Engineer: The target is a short-chain dehydrogenase from the Terrabacteria group, with this sequence: MQLTGSSALITGSTSGIGRAIAEAYGREGAHVLVAGRDADRAQQVVDTITDAGGRATALIADLATAQGVTHLLDAARPHGPVDILVNNAGSYPFMSTLDTDEFTFDATMHLNVRVPFLLTAAIAPAMAQRGRGRVINISSIAAHLGGATWPLYGASKAALEHLTKSWAAEFGSAGVNVNAIAPGPTRTPGTAPMGTTLDDFTSTFPAGRPGTPEEVAGAAVYLAGPQASFLHGTTIVIDGGRLATV
The binder is a nanobody, and its starting sequence is: QVQLQESGGGLVQAGGSLRLSCAASGRTVADFNMGWFRQAPGKEREFVAAILNLGGVTYDADSVKGRFAISRDNAKNTVYLQMNSLKPEDTAVYYCAAVDPDDSVTTESEYLYWGQGTQVTVSS

Computed backbone of the complex, before any changes:
């Protein structure tokens, strides 16, 4: 168990990649703070972790609201210091520039950039004072590859990757590792209606298929663990080879 | 918090057409997979159609395939259900709903936000 004695706060951990990270951290001995906006769904993840012999607590906040970060931080305080912060909650507006209004722009930048910034500002200084910590930012290969349908989404994740580098410079000498993961196309229950479209798109990748949330979670375990202590400010691409080949 | 408000329901003759609208506020529809469900008198609520966040991919229940078309207009923050070739068995209250992109679009319990519904009545 790589994470025994650590407390991990994972935003957006009631579904998809965030849930897979939460479950993987629970198996590795962390106390998982499962963060989400719906109490029943958060409790389902907590129950899954505790049924497997792990430890988890549900924290309820809607990070899309103006008060969401404050509410989450208040809910986390009784559970002690946070050793691992995973900034996973996000919005995914796949839309052209022409179709994007100011509301969508502001909502995306809030959830994908401002929320990680404010959570890190509240949590990372205490990690630095303790001389240890992990901040893991969930990006996307959309930050690395331009596309007509993700200018805003890709820009928001590129901003988060830049913050990853800046925070590594700011907190790294105090023993806080700040890194990112950039997943490629990933199969989830939400993509099931695509049928063969996701498979066809990914059939040309070296992996020949979409990834799984569990494959992404494996990198999150590594980045949180003791063997990642020399990684500062990097992004691990997990995309089945999409970016590396033609 | 997302608020969803359906409109466009009413009485229509069999064979006719109707377009339902679902206006969203609080968050953009582009952040969600969006779905339509319906509940006929004395029956459980059932899935009708969904449009995915990613790529605008749509999925229709077999009972409405070829007759109904879901679409969205992100600039107006609105989702539509175009209903053609209506039958008396399409009579129901129609609900618009939103679910996270990672979750199943056909599973009612996964949906986080629901409208109050709009009545569609198809006379023979």
């Amino acid at each position: 168990m790589q994470l025994t004695g650590s407390s991990a706060l994972i935003t957006g951990s009631t579904s998809g990649i965030g849930r897979a990270i939460a479950e993987a951290y629970g198996r590795e001995g962390a106390h998982v703070l499962v963060a989400g906006r719906d109490a029943d769904r958060a409790q389902q993840v907590v129950d899954t972790i505790t049924d497997a012999g792990g430890r988890a607590t549900a924290l309820i906040a809607d990070l899309a609201t103006a008060q969401g970060v404050t509410h989450l931080l208040d809910a986390a305080r009784p559970h002690g210091p946070v050793d691992i912060l995973v900034n996973n909650a996000g919005s995914y507006p796949f839309m052209s520039t022409l179709d994007t209004d100011e509301f969508t722009f502001d909502a995306t930048m809030h959830l994908n950039v401002r929320v990680p910034f404010l959570l890190t500002a509240a949590i990372a200084p205490a990690m630095a004072q303790r001389g240890r910590g992990r901040v893991i930012n969930i990006s996307s290969i959309a930050a690395h590859l331009g596309g007509a349908t993700w200018p805003l989404y890709g820009a928001s994740k590129a901003a988060l990757e830049h913050l990853t580098k800046s925070w590594a410079a700011e907190f790294g000498s105090a023993g806080v590792n700040v890194n990112a993961i950039a997943p490629g196309p990933t199969r989830t229950p939400g993509t099931a209606p695509m049928g063969t479209t996701l498979d066809d798109f990914t059939s040309t990748f070296p992996a020949g298929r979409p990834g799984t949330p569990e494959e992404v979670a494996g990198a999150a375990v590594y980045l949180a663990g003791p063997q990642a202590s020399f990684l500062h400010g990097t992004t691990i691409v997990i995309d089945g080879g999409r970016l590396a080949t033609v | 918090q997302v608020q969803l408000q359906e409109s466009g329901g009413g009485l229509v003759q069999a064979g006719g057409s109707l377009r339902l609208s679902c206006a969203a506020s609080g968050r953009t529809v582009a952040d969600f997979n969006m779905g339509w469900f319906r509940q006929a008198p004395g029956k459980e609520r059932e899935f009708v159609a969904a449009i995915l966040n990613l790529g605008g991919v749509t999925y229709d229940a077999d009972s409405v395939k070829g007759r109904f078309a879901i679409s969205r207009d992100n600039a107006k923050n609105t989702v539509y259900l175009q209903m053609n070739s209506l039958k008396p068995e399409d009579t129901a209250v129609y609900y618009c709903a939103a679910v996270d992109p990672d979750d199943s679009v056909t599973t009612e319990s996964e949906y986080l936000y629901w409208g109050q519904g709009t009545q569609v009545t198809v006379s023979s």
Every structure and every effect on binding discussed here is computed; none has been measured in a laboratory.

Engineer: Take R27V with S104A. What do the old residues touch?

Analyst: Numbering runs sequentially along each chain. The binder's R27, in CDR1, packs against the target's A64 but sits close to R37, a like charge. S104, in CDR3, only grazes P189 and G190. Together, the mutations are predicted to be strongly helpful, and both carry forward into the parent. V27 now makes only light contact with F103, A104 grazes the same two residues as before, and the binder's D31 gains an H-bond to the backbone of Y92. Relief from the repulsion at R37 probably contributes, though the two mutations aren't separated.

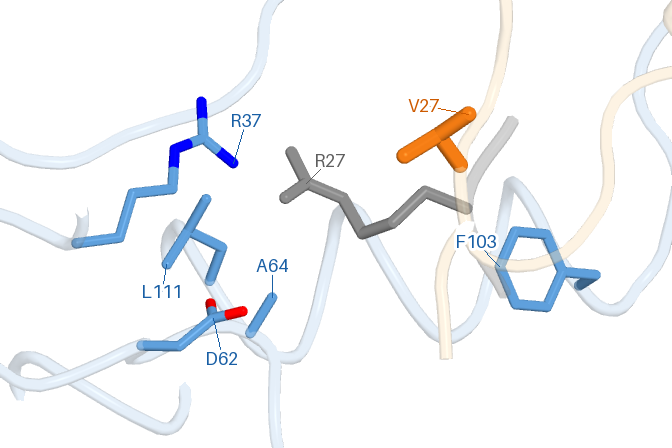
R27V in close-up, with the old side chain gray, the new one orange and target residues including R37, A64 and F103 blue. Throughout, dashed lines are the polar contacts of just the one model drawn; the text goes by what most predictions agree on, which may be fewer bonds.

Engineer: Now E110Y, alone. E110 is in CDR3, isn't it?

Analyst: Yes, and it forms a salt bridge with the target's R41. Replacing it is predicted to be helpful, so Y110 joins the parent. The salt bridge goes, but the tyrosine packs on R41 instead, and V57 in CDR2 now packs on P193. A plausible reason is that a large aromatic ring can cover arginine's long side chain, which makes up for the lost charge pairing.

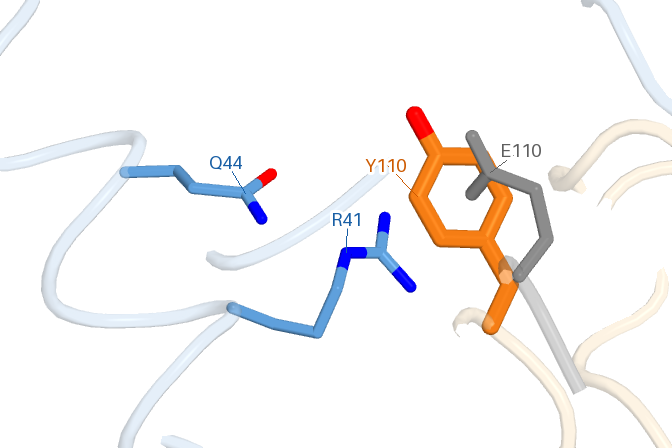
E110Y beside the target's R41 and Q44.

Engineer: What about D31N plus P101Y?

Analyst: In the parent, D31 in CDR1 packs on S91 and H-bonds to the backbone of Y92, while P101 in CDR3 packs on Y92. So both residues meet the same stretch of target. This double mutant is predicted to be very harmful, and the parent stays. The model doesn't settle on a placement for it, so there are no new contacts to read. Asparagine lacks aspartate's charge and tyrosine is far bulkier than proline; either change could be to blame.

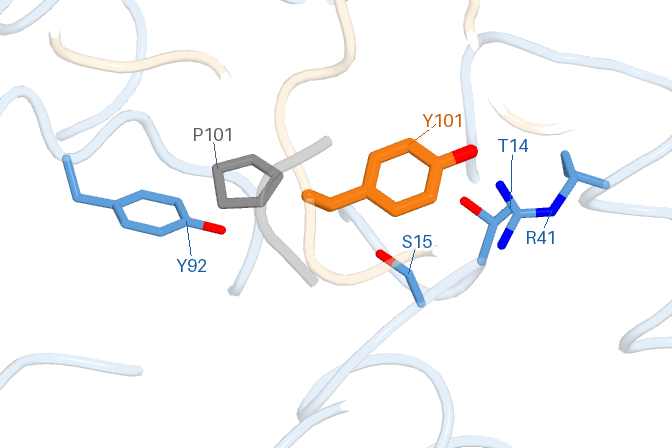
P101Y laid onto the parent's pose, near the target's Y92, R41, S15 and T14.

Engineer: Next, T58V with Y110F. The second only removes a hydroxyl.

Analyst: T58, in CDR2, lightly touches P193, and Y110 packs on R41. The prediction is strongly harmful, so neither mutation is kept. F110 still packs on R41, but V58 has no lasting target contact. Elsewhere, V57 loses P193 and framework residue N74 loses D99, while D100 gains a salt bridge with R37 and D103 a backbone pairing with G190. With gains and losses mixed, the contacts don't explain so large a drop.

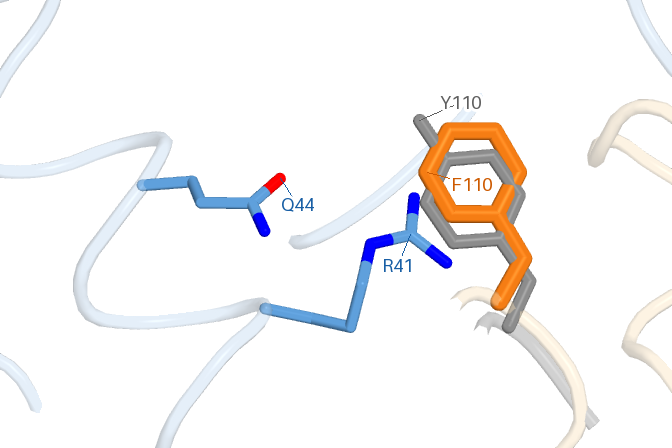
Y110F beside the target's R41 and Q44.

Engineer: And L52Y together with D102N?

Analyst: L52, in CDR2, packs on P193 and M194. D102, in CDR3, packs on G16 and T188, and its backbone pairs with that of G190. Changing both is expected to be very harmful, and the parent is unchanged. The mutant has no reliable modelled position. Tyrosine adds bulk in a greasy contact and asparagine removes a negative charge, but this pair can't say which matters more.

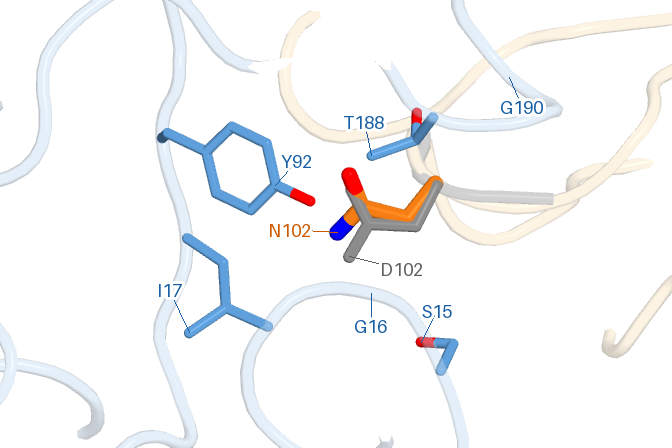
D102N laid onto the parent's pose, near target residues including G16, T188 and G190.

Engineer: Try F32Y and D103R.

Analyst: F32, in CDR1, only brushes R37. D103, in CDR3, has the bigger role: a salt bridge with R41. The pair is predicted to be severely harmful and is dropped. Again the modelled complex is too uncertain to show new contacts. The likeliest reason is charge, since arginine at 103 would put a positive group where the parent offers R41 a negative one.

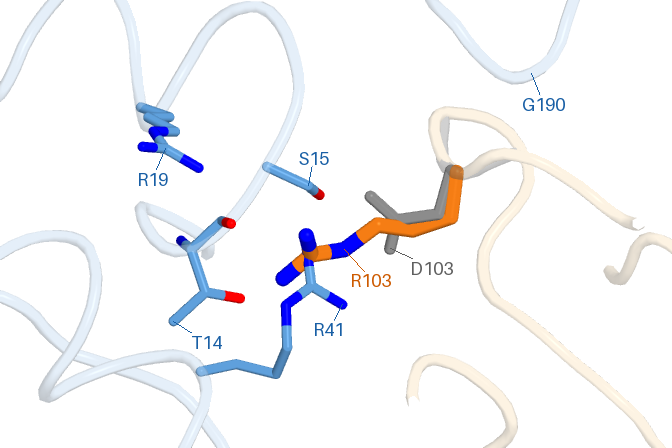
D103R laid onto the parent's pose, near target residues including R41 and G190.

Engineer: D102S with Y110T, then. Both new side chains are small and polar.

Analyst: D102 is the residue against G16 and T188, and Y110 the one covering R41. Shrinking both is predicted to be very harmful, so the parent holds. No dependable placement emerges. Serine has no charge and threonine no aromatic ring, so the mutant probably gives up useful features at both sites, in unknown proportion.

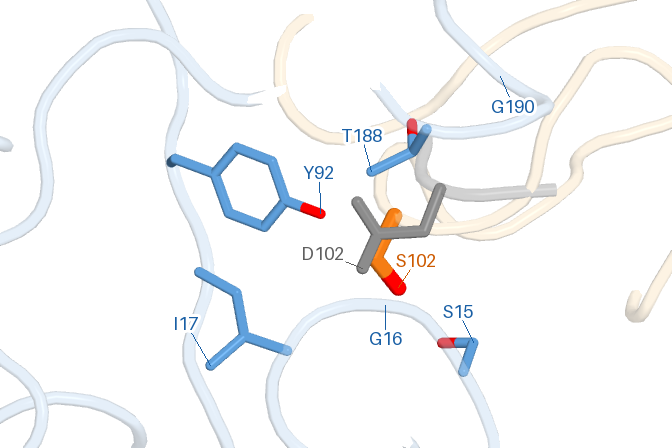
D102S laid onto the parent's pose, near target residues including G16, T188 and G190.

Engineer: What happens with N33D plus Y110F?

Analyst: N33, in CDR1, makes slight contact with G190; Y110 still packs on R41. The model expects a large harmful effect, and the parent remains. The mutant's placement is unresolved. N33D adds a negative charge and Y110F removes a hydroxyl. Y110F has now appeared in two poor pairs, which hints that the hydroxyl matters, but it hasn't been tested alone.

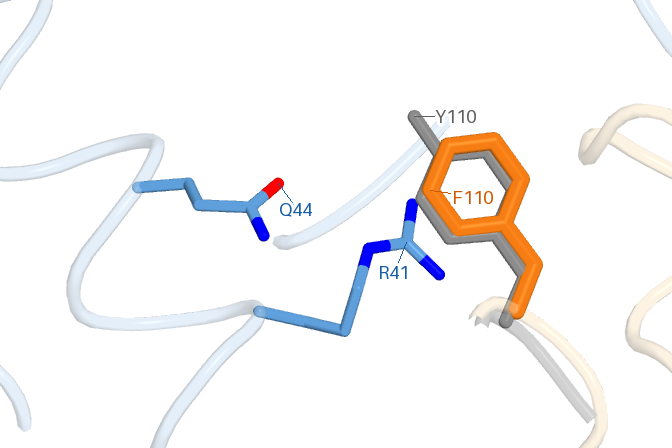
Y110F laid onto the parent's pose, near the target's R41 and Q44.

Engineer: Consider A30F with Y59I.

Analyst: A30, in CDR1, lightly touches a run of target residues, Y92 to M95. Y59, in CDR2, packs on P193. This mutant is predicted to be far worse than the parent, a strongly harmful result, and isn't kept. Its position against the target can't be trusted. Phenylalanine is much larger than alanine, so crowding at 30 is a reasonable suspicion, though Y59I may share the blame.

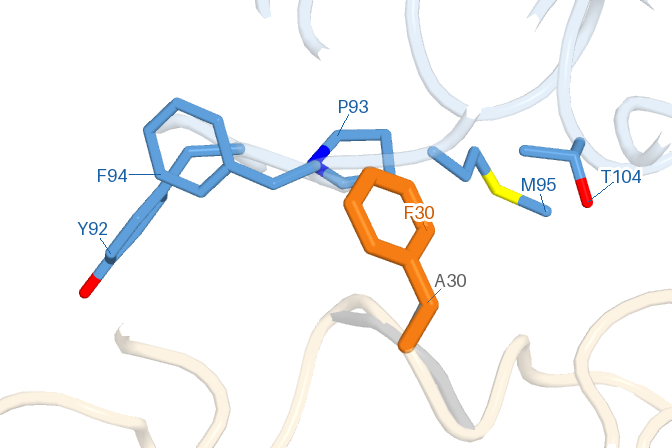
A30F laid onto the parent's pose, near the target's Y92, P93, F94, M95 and T104.

Engineer: A104L and Y110E: the second brings back the starting glutamate.

Analyst: A104 grazes P189 and G190, and Y110 packs on R41. The combination is predicted to be very harmful, and the parent stands. Yet L104 packs on P189, E110 regains its salt bridge with R41, and D100 gains one with R37; only V57's packing on P193 is lost. So extra charge pairs don't guarantee a better prediction. The loss fits the earlier gain from E110Y, but leucine's added bulk may also contribute.

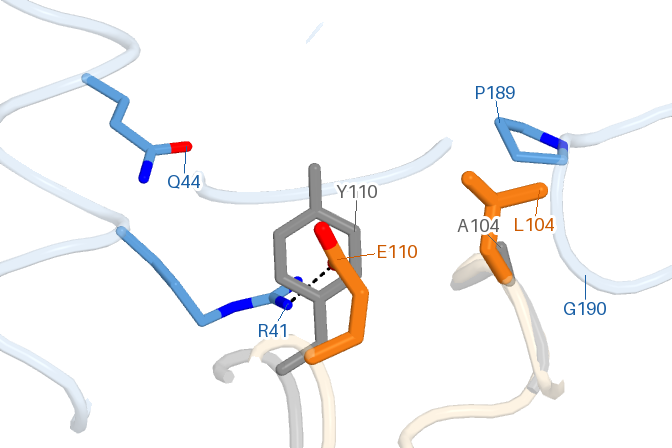
A104L and Y110E beside the target's R41, Q44, P189 and G190.

Engineer: How about N33G with D103K?

Analyst: N33 has that slight contact with G190, and D103 holds the salt bridge with R41. Strong harm is predicted, so both are discarded. The modelled pose is unreliable. As with D103R, a positive side chain would face R41, so repulsion is the likely problem; glycine at 33 could add to it through extra loop flexibility.

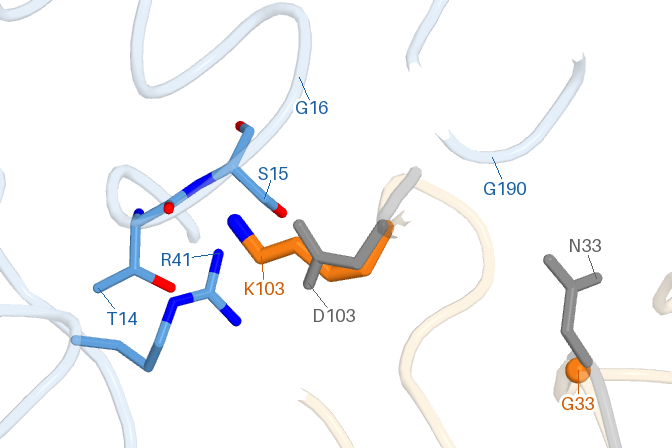
D103K and N33G laid onto the parent's pose, near target residues including R41, G16 and G190.

Engineer: L52I, by itself?

Analyst: L52 packs on P193 and M194. The mutation is predicted to be harmless, with no clear gain or loss, so the parent keeps leucine. I52 holds on to P193 but not M194. V57 also loses P193, while V105 in CDR3 picks it up. The two side chains are similar in size and equally greasy, which probably explains the even result.

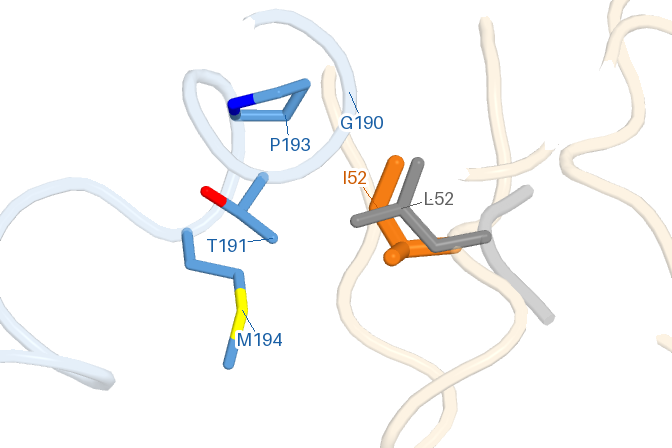
L52I beside the target's G190, T191, P193 and M194.

Engineer: P101M and A104S together?

Analyst: P101 packs on Y92, and A104 grazes P189 and G190. The predicted effect is harmful, and large; the parent is untouched. There is no settled pose to interpret. Methionine is more flexible than proline, which may loosen the loop, while A104S restores the starting serine. The pair doesn't separate them.

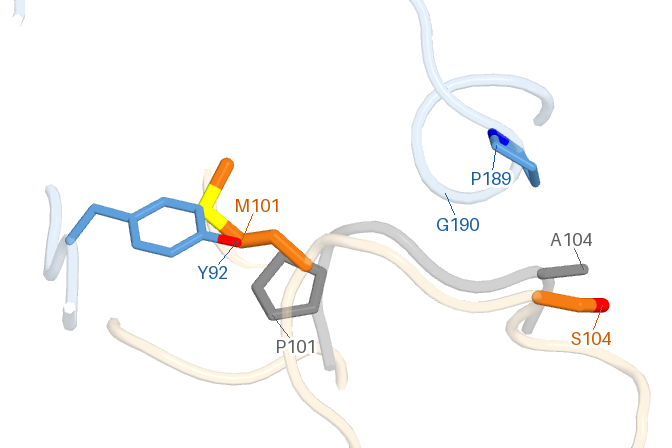
P101M and A104S laid onto the parent's pose, near the target's Y92, P189 and G190.

Engineer: Now G26F with Y59T.

Analyst: G26, at the start of CDR1, barely meets F103, and Y59 packs on P193. This mutant is predicted to be helpful, so F26 and T59 enter the parent. F26 packs on F103, and T59 still packs on P193 despite being smaller. The new aromatic contact is a likely source of the gain, but Y59T can't be ruled out.

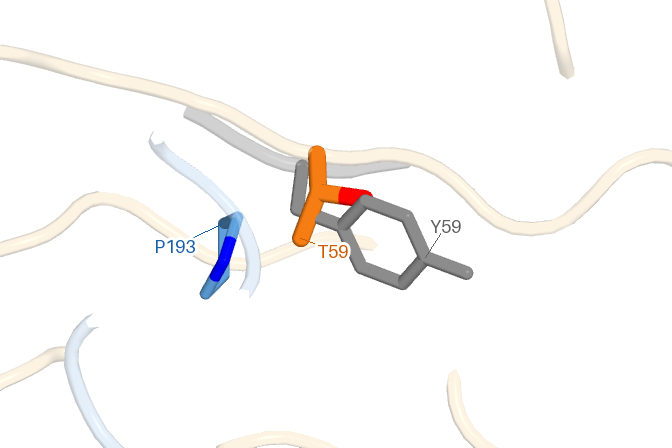
Y59T beside the target's P193.

Engineer: And T59S with P101G?

Analyst: T59 packs on P193 and P101 on Y92. The change is predicted to be strongly harmful, so the parent keeps both residues. S59 still packs on P193, but G101 only skims Y92, T188, G190 and T191. N53 in CDR2 swaps its H-bond to the backbone of Y92 for packing on that residue, and D31 packs on P93. Losing proline's side chain and stiffness is the likelier cause.

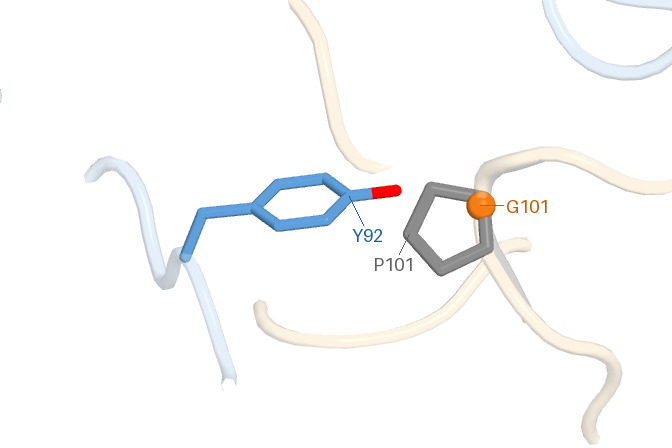
P101G beside the target's Y92.

Engineer: Which design comes out on top?

Analyst: The parent carrying R27V, S104A, E110Y, G26F and Y59T, predicted to be far better than the start: QVQLQESGGGLVQAGGSLRLSCAASFVTVADFNMGWFRQAPGKEREFVAAILNLGGVTTDADSVKGRFAISRDNAKNTVYLQMNSLKPEDTAVYYCAAVDPDDAVTTESYYLYWGQGTQVTVSS

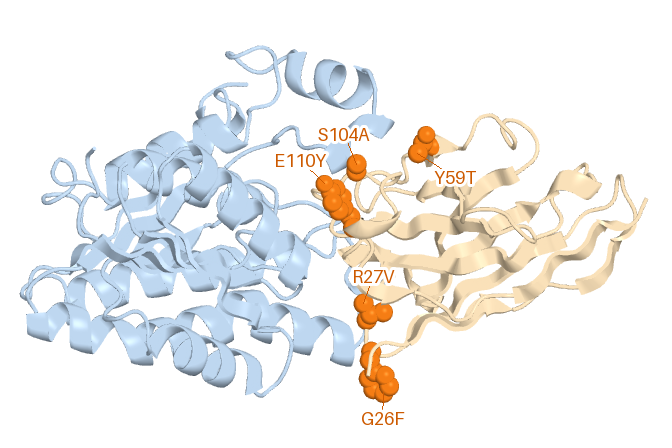
The whole final complex, with the target pale blue, the binder pale orange and the side chains that differ from the start shown as orange spheres.

Engineer: So what does this target want from a binder?

Analyst: The predictions favor an acid at 103 to pair with R41: both basic replacements fail, though each came with a partner. They favor tyrosine at 110 over glutamate, and the poor pairs with phenylalanine or threonine there give no reason to change it. D102 should stay, since asparagine and serine both appear in failed pairs. Proline suits 101, against Y92; tyrosine, methionine and glycine all coincide with large losses.

In CDR2, position 52 needs a greasy side chain for P193, and leucine and isoleucine look interchangeable. Threonine serves at 59. In CDR1, D31 and its H-bond to the Y92 backbone are worth keeping, and an aromatic at 26 appears to suit F103.

Avoid a positive charge at 27, near R37, or at 103, near R41. Be wary of bulk at 30 and 104, and of changes at 33, though none of these was tested alone.